Fitting an antibody to the KilA-N domain of phage P1

This site on the KilA-N domain of protein kilA, from Escherichia phage P1, mixes arginines and acidic side chains with phenylalanines, a methionine and exposed backbone. A binder has to cover the greasy parts while offering partners to the polar groups it takes out of water. Here the binder is an antibody Fv. All structures and effects described come from computational prediction and may not reflect real binding.

Target sequence: STTLPVICGVEITTDRAGRYNLNALHRASGLGAHKAPAQWLRTLSAKQLIEELEKETMQNCIVSFEGRGGGTFAHELLAVEYAGWISPAFRLKVNQTFIDY

Starting design: VH: EVQLLESGGGLVQPGGSLRLSCAASGFTIRDFVMSWVRQAPGKGLEWVSSILIIRDPTYYADSVKGRFTISRDNSKNTLYLQMNSLRAEDTAVYYCARQPIVRGLVPAEDPVWGQGTTVTVSS VL: QAVLTQPASLSASPGASASLTCTLRSGLSVGDYIIYWYQQKPGSPPQYLLRYKSDSVKQQGSGVPSRFSGSKDASANAGILLISGLQSEDEADYYCMIELPDSEVFGGGTKLTVL

Modelled complex:
Amino acid sequence: STTLPVICGVEITTDRAGRYNLNALHRASGLGAHKAPAQWLRTLSAKQLIEELEKETMQNCIVSFEGRGGGTFAHELLAVEYAGWISPAFRLKVNQTFIDY
Amino acid sequence: EVQLLESGGGLVQPGGSLRLSCAASGFTIRDFVMSWVRQAPGKGLEWVSSILIIRDPTYYADSVKGRFTISRDNSKNTLYLQMNSLRAEDTAVYYCARQPIVRGLVPAEDPVWGQGTTVTVSS
Amino acid sequence: QAVLTQPASLSASPGASASLTCTLRSGLSVGDYIIYWYQQKPGSPPQYLLRYKSDSVKQQGSGVPSRFSGSKDASANAGILLISGLQSEDEADYYCMIELPDSEVFGGGTKLTVL
């Protein structure tokens, strides 16, 4: 559908709050487990950013769910930061797709 | 000043249809995630459906998928719930709710609930 | 297993405190969620009380007395609504709620009786 961005052939799905599926971004990056969302979420910088964003917005900015359709879903500003953490090359691809989208 | 007012409830036979309305004032319905939540007599709260910001994606509880349709008319600042193929278990007070979900760095506001409208599905 | 579990009832004396728990099922961690709390009196719609994720991410509803507060018990995987200085008007049903990616989930509710 025209409502969801596609990056490197992977549709980046959202949840009911419009949060982006970080697992889909990880798949689109083509990188291994060392760049999975769980690894980013353990970093101090990711934790500090999430806390700051939640303080500013007073809403859940990261939500995870297991099962069909599951994954880690992140506020749009966090999804961009995750892409940047994956690699500079991936950041550029993600940013270009959102500009084209 | 923010208010939600539901209407359209009533008595209907099984298999029938009703359309609920929720008139919003004091805010622009388009800017918020809006939900329907119901409460059967003597029971707890059960989420029914939500309509999201931007391009209006919709979500439904499994118990109502395929039978209920949430929509909104931004020009009338009104949320709707079309209920088809009604069953006895759909008997409940139906509440309209503004959810505390917004985009960007804007702080989410408090959840707001309407007064409810009663739907009774009975022969 | 229900996503959120609340005790069906709780009694406490005027002036005392009540701790209302909202336990998440295994597979979910209470630390990951904002817990929303609602009060409902007979014949009335639910009223928002507060939301709580952590001491830095929490918000009291407009006009809600400070004797209502939120916290969490990580070892029990539970959110907690604390009502101190109980008054007779606090007798009500109390619901917790969390957001999941595809749904909103309510607990079954706790009926608080103030003796």

Binder residues are marked HC (heavy chain) or LC (light chain), and unmarked residues belong to the target. Numbering runs sequentially along each chain and follows no antibody scheme.

At the start, CDR-H2 and CDR-L3 flank R16, and CDR-L3 also covers F65 and F73. CDR-H3 reaches T57, Q59 and E76, while CDR-L2 lies against the helix bearing E54 and K55. Each trial mutates the best design so far, called the reference, and is compared with it.

In the first trial, HC P107R + LC S103Y is predicted to strengthen binding greatly, and it becomes the reference. Both original residues only graze the target. Now the CDR-H3 arginine rests against M58 and the CDR-L3 tyrosine against F65. Added nonpolar contact or a loop freed from proline could explain the gain, but this trial cannot divide the credit.

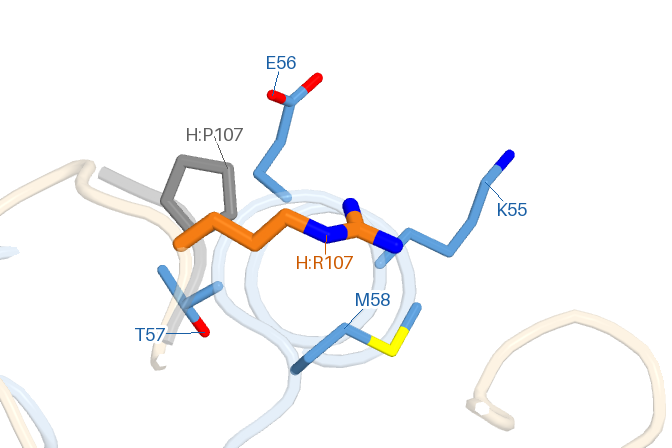
HC P107R near target E56, T57 and M58, with the old side chain gray, the new one orange and target residues blue. Only one of the repeated predictions is pictured each time, with dashes for its possible hydrogen bonds; the discussion ignores those that don't recur across predictions.

The modelled effect of HC R55L is detrimental, so the reference stays. The CDR-H2 arginine touches and hydrogen-bonds to T2 and Y101, whereas leucine simply lies against S1 and T2. Losing those bonds may be the cost in this background.

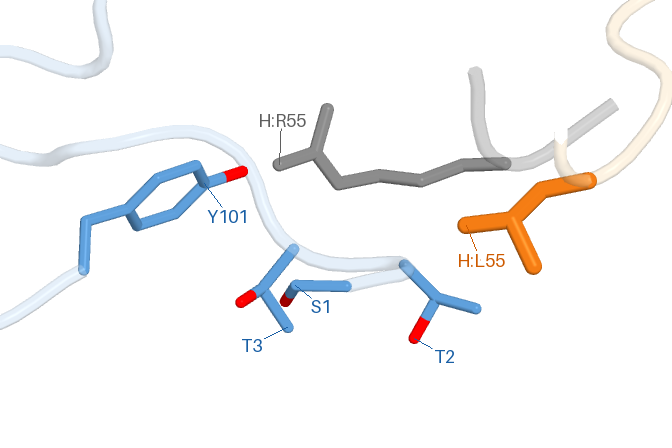
HC R55L with target S1, T2, T3 and Y101.

The HC L52I form is predicted to perform slightly better than the reference and replaces it. This CDR-H2 position keeps its contact with R16 and gives up A17, while HC S50 gains a hydrogen bond to R16. Isoleucine branches closer to the backbone, which may suit the space beside the arginine.

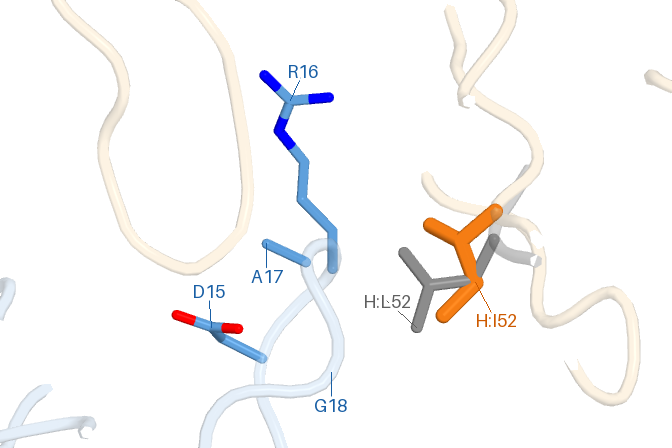
HC L52I beside target R16 and A17.

LC D102Y + LC Y103S is predicted to leave binding about the same and is not kept. In CDR-L3, a loosely engaged aspartate becomes a tyrosine that meets D15, F65 and F73 and hydrogen-bonds to the G69 backbone. Its neighbor trades F65 contact for a backbone bond to R16. Gains and losses appear to balance as the ring moves one position over.

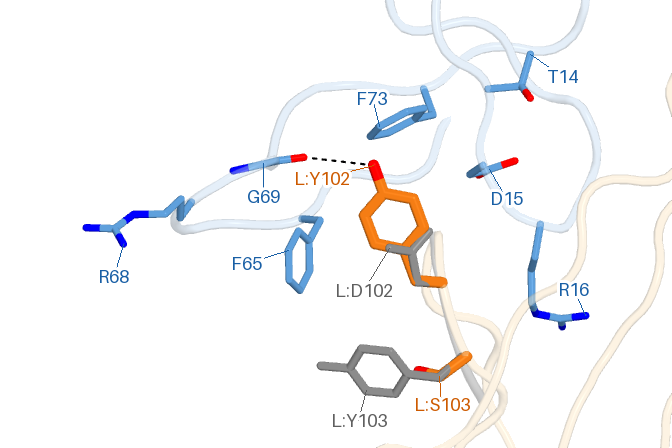
LC D102Y + LC Y103S among target D15, R16, F65, G69 and F73.

The computed effect of HC R107K + HC A108H + LC S56Y is unfavorable, and the set is dropped. Histidine keeps the backbone bond to T57 and picks up M58, which lysine leaves. In CDR-L2, tyrosine still touches K55 but loses serine's hydrogen bond to E51. Heavy-chain bonds to D15 and R16 also vanish, so no single cause stands out.

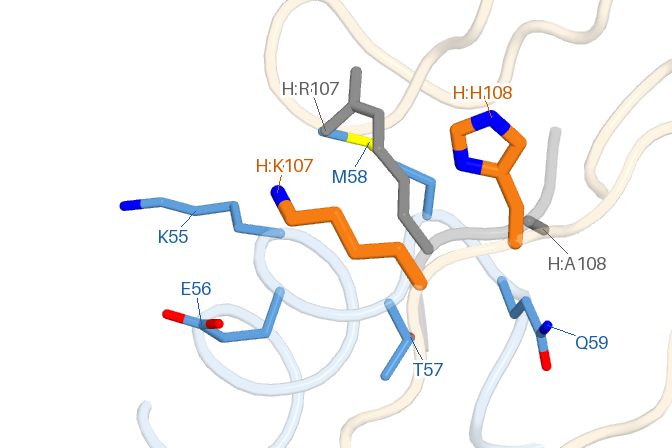
HC R107K + HC A108H near target T57, M58 and Q59.

The HC V106H form is expected to perform slightly worse than the reference and is set aside. Valine in this CDR-H3 position only brushes T57, and histidine does little more. The small penalty may be indirect, since light-chain hydrogen bonds to S64 and E51 disappear.

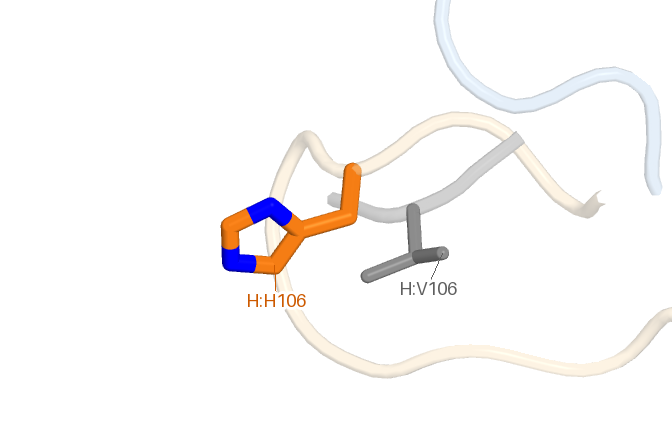
HC V106H, with no target residue close enough to draw.

HC V106N is predicted to leave binding essentially unchanged, so valine stays. Asparagine also remains at the fringe of E56 and T57, suggesting that a polar side chain finds little to hold here.

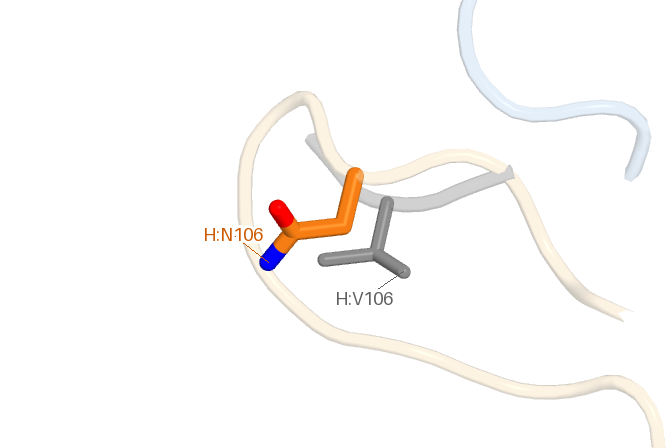
HC V106N, with no target residue within drawing range.

The modelled effect of HC I52Y is slightly detrimental, and isoleucine remains. Tyrosine extends the contact from R16 to A17 and G18 and hydrogen-bonds to the A17 backbone, while LC D32 loses its bond to N60. The richer local contacts do not explain the decline, although the ring may be awkward to accommodate.

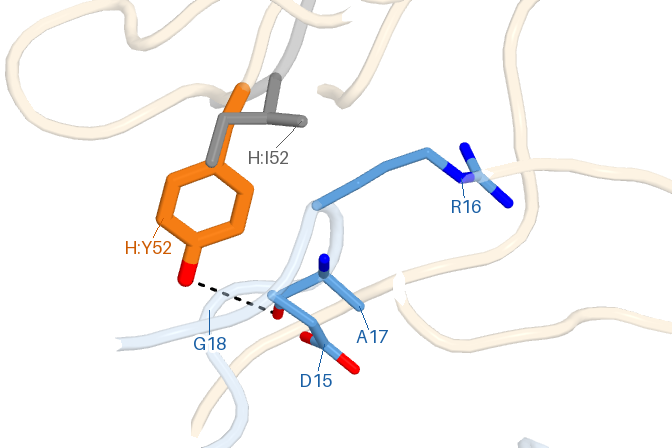
HC I52Y beside target R16, A17 and G18.

The HC P100Y + LC P101V form is predicted to perform far worse than the reference and is discarded. The CDR-H3 tyrosine makes firmer contact with Q59. In CDR-L3, valine retains F65, F73 and the backbone bond to R16 but loses D15 and V63. Proline restricts backbone shape, so either replacement could unsettle its loop.

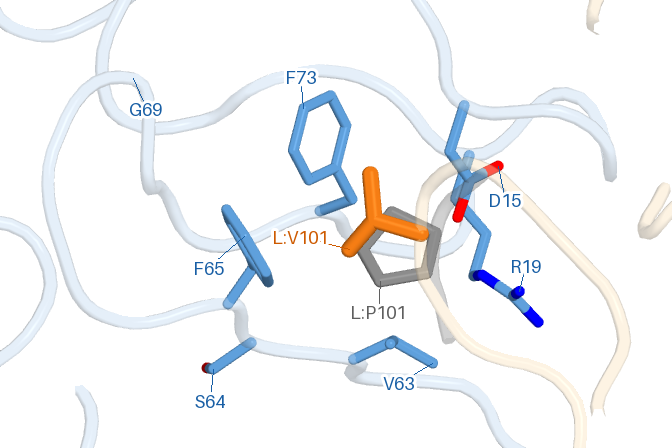
LC P101V among target D15, V63, F65 and F73.

LC Y103S alone is predicted to weaken binding slightly, so tyrosine stays. Serine gains a backbone bond to R16 but gives up the aromatic contact with F65. Because this reversal costs so little, HC P107R probably supplies much of the first trial's gain.

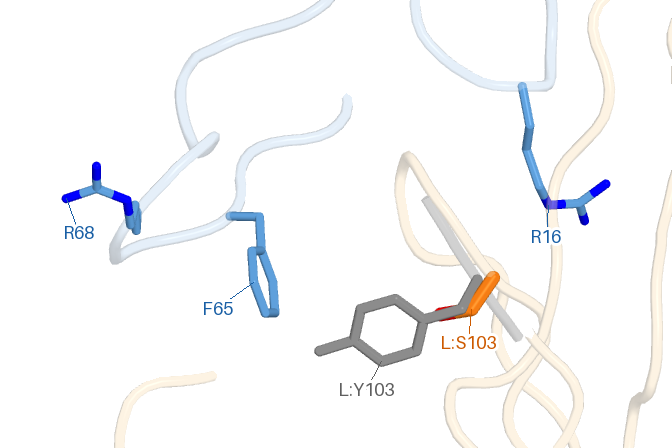
LC Y103S near target R16, F65 and R68.

The computed effect of LC K53L + LC E99D + LC L100G is detrimental, and the reference holds. Leucine in CDR-L2 still touches E54 but cannot form lysine's salt bridge. In CDR-L3, the shorter acid switches its salt bridge from R19 to R16, and glycine exchanges F65 contact for a backbone bond to R16. Disturbed charge pairing is a plausible cause, though it is not isolated.

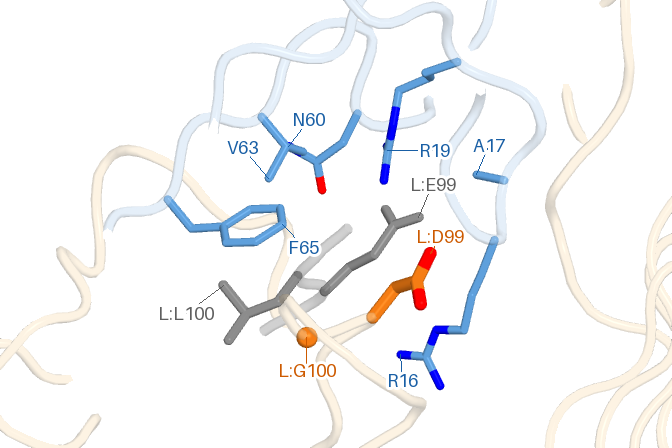
LC E99D + LC L100G near target R16, R19 and F65.

The HC R107K + LC D102Y form is predicted to perform on a par with the reference and is not adopted. Lysine preserves the M58 contact, and tyrosine settles against D15, G69 and F73. Meanwhile HC Y59 loses its hold on D15 and R16, which may offset the new packing.

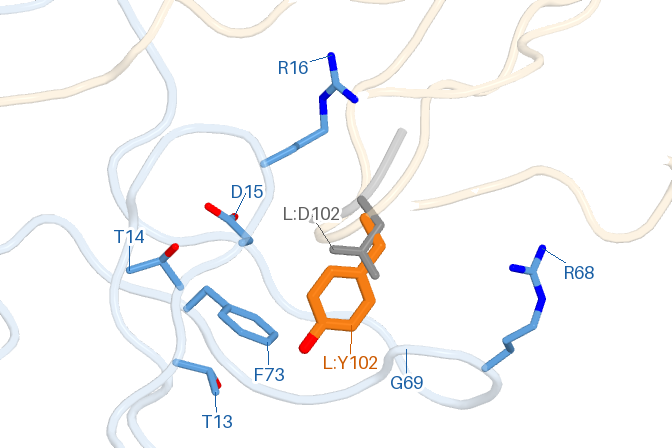
LC D102Y beside target D15, G69 and F73.

LC L28I + LC I34L + LC L100G is expected to leave binding much as it is, and the reference stands. LC positions 28 and 100 both let go of F65, suggesting that those contacts can be spared or compensated. Leucine at LC 34, in CDR-L1, reproduces isoleucine's packing against Q59 and N60 and its backbone bond to N60.

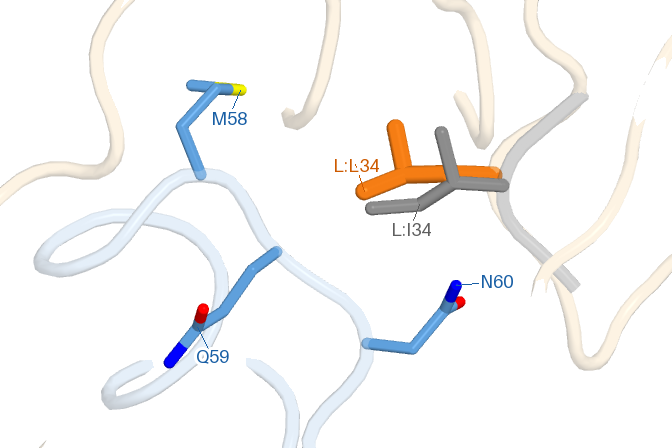
LC I34L next to target M58, Q59 and N60.

The predicted effect of HC R103L + LC I34N + LC E104W is strongly detrimental, and none is kept. Leucine removes the CDR-H3 salt bridge to E76. Asparagine largely withdraws from Q59 and N60, and tryptophan in CDR-L3 touches R16 without balancing its charge. Any of these losses could contribute.

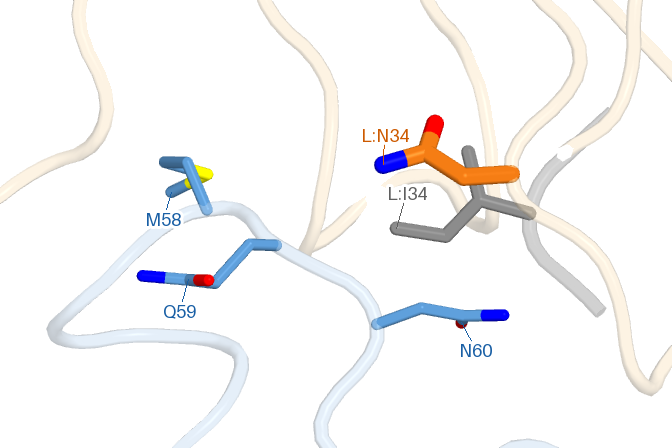
LC I34N next to target M58, Q59 and N60.

The HC R107K + LC Y103S form is modelled as level with the reference, which remains in place. Lysine covers M58 as arginine does, while serine loses F65 and only skims R16. The contacts do not clearly show why the slight cost of LC Y103S alone is absent.

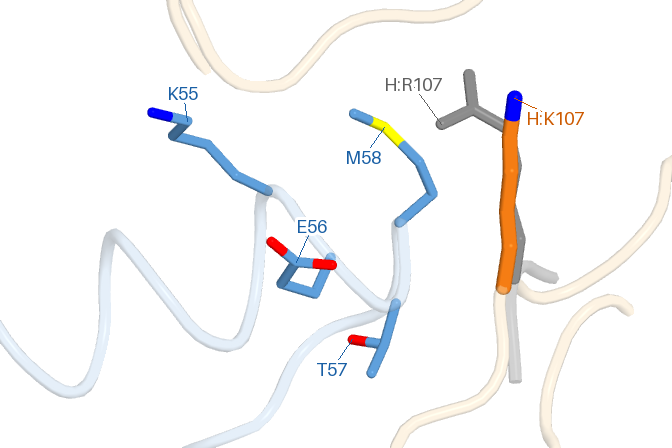
HC R107K near target E56, T57 and M58.

HC R107V is predicted to leave binding about unchanged and is not carried forward. Valine hardly reaches M58, so arginine's packing there seems dispensable. Perhaps what matters at this position is the removal of proline.

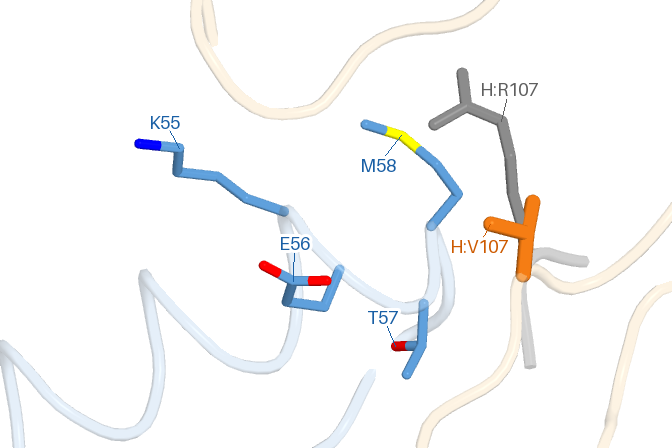
HC R107V near target E56, T57 and M58.

The computed effect of HC R107K alone is neutral, and arginine stays. Both side chains have long hydrocarbon stems and both lie against M58, consistent with a tolerant position.

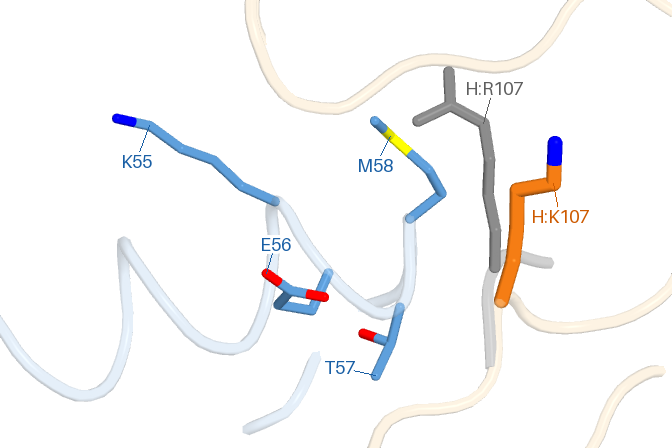
HC R107K alongside target K55 through M58.

The HC R55L + LC S56D form is predicted to match the reference and is not kept. Leucine retains T2 but loses Y101. Aspartate gives up the E51 hydrogen bond and K55 contact and puts a negative charge near acidic E51. Both changes look unfavorable, so the contacts do not account for the result.

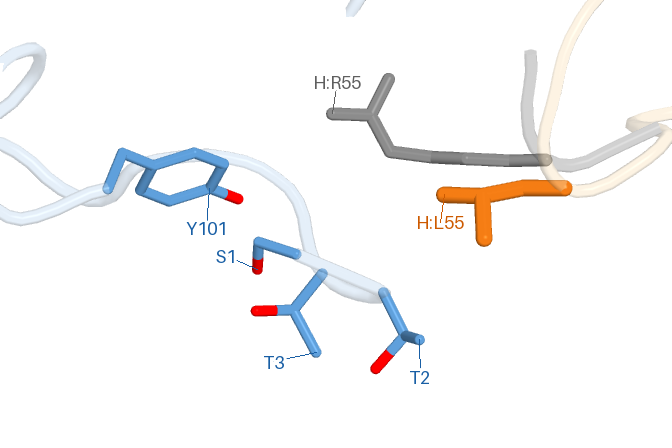
HC R55L with target S1, T2, T3 and Y101.

HC R55L + LC D102Y + LC Y103S is predicted to strengthen binding and becomes the reference. Leucine leaves T2 and Y101 and sits loosely near T3 and T14. Tyrosine covers D15, G69 and F73, serine releases F65, and HC Y59 gains a hydrogen bond to T14. HC R55L alone is unfavorable in an earlier background and the light-chain pair is neutral, so the benefit seems to depend on the combination. Releasing the target's chain ends may let the Fv settle differently.

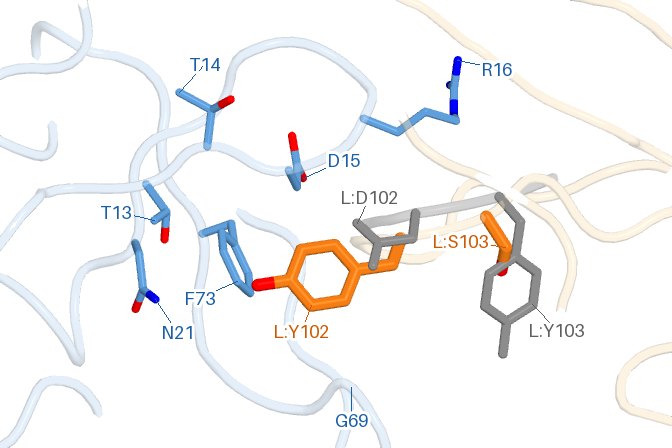
LC D102Y + LC Y103S among target T14, D15, R16, G69 and F73.

That design is the best overall, with a confidently modelled interface and far better predicted binding than the start. It carries HC L52I + HC R55L + HC P107R + LC D102Y, with LC 103 back at its original serine.

Final design: VH: EVQLLESGGGLVQPGGSLRLSCAASGFTIRDFVMSWVRQAPGKGLEWVSSIIIILDPTYYADSVKGRFTISRDNSKNTLYLQMNSLRAEDTAVYYCARQPIVRGLVRAEDPVWGQGTTVTVSS VL: QAVLTQPASLSASPGASASLTCTLRSGLSVGDYIIYWYQQKPGSPPQYLLRYKSDSVKQQGSGVPSRFSGSKDASANAGILLISGLQSEDEADYYCMIELPYSEVFGGGTKLTVL

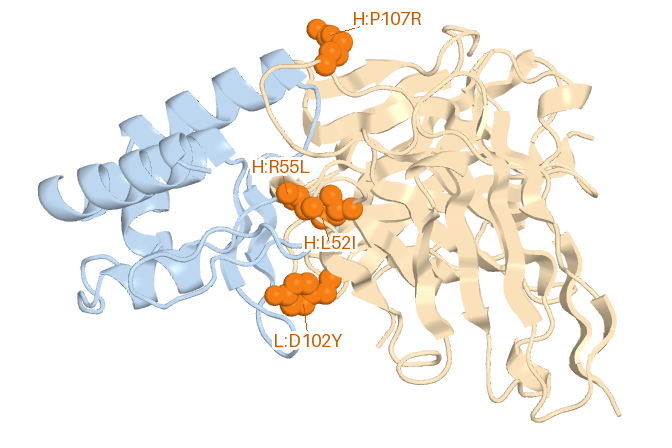
The final complex, with the target pale blue, the binder pale orange and side chains that differ from the start as orange spheres.

The predictions favor a binder that surrounds R16 with both packing and negative charge. HC W47, HC I52 and HC Y59 line the arginine, with isoleucine slightly preferred over leucine or tyrosine at HC 52. LC E99 and LC E104 supply the acids, the former also pairing with R19, and LC K53 supplies a positive partner for E54. The patch around F65 and F73 is served by LC P101 and a nearby tyrosine, best placed at LC 102 when HC L55 and LC S103 accompany it. Q59 and N60 suit an aliphatic residue at LC 34, while HC 107 accepts arginine, lysine or valine.

The predictions argue against proline at HC 107, against replacing HC P100 and LC P101 together, and against trading salt bridges for hydrophobic side chains, although each warning rests on mutations made in groups. They also favor judging mutations in combination, because added local contact alone is an unreliable guide at this site.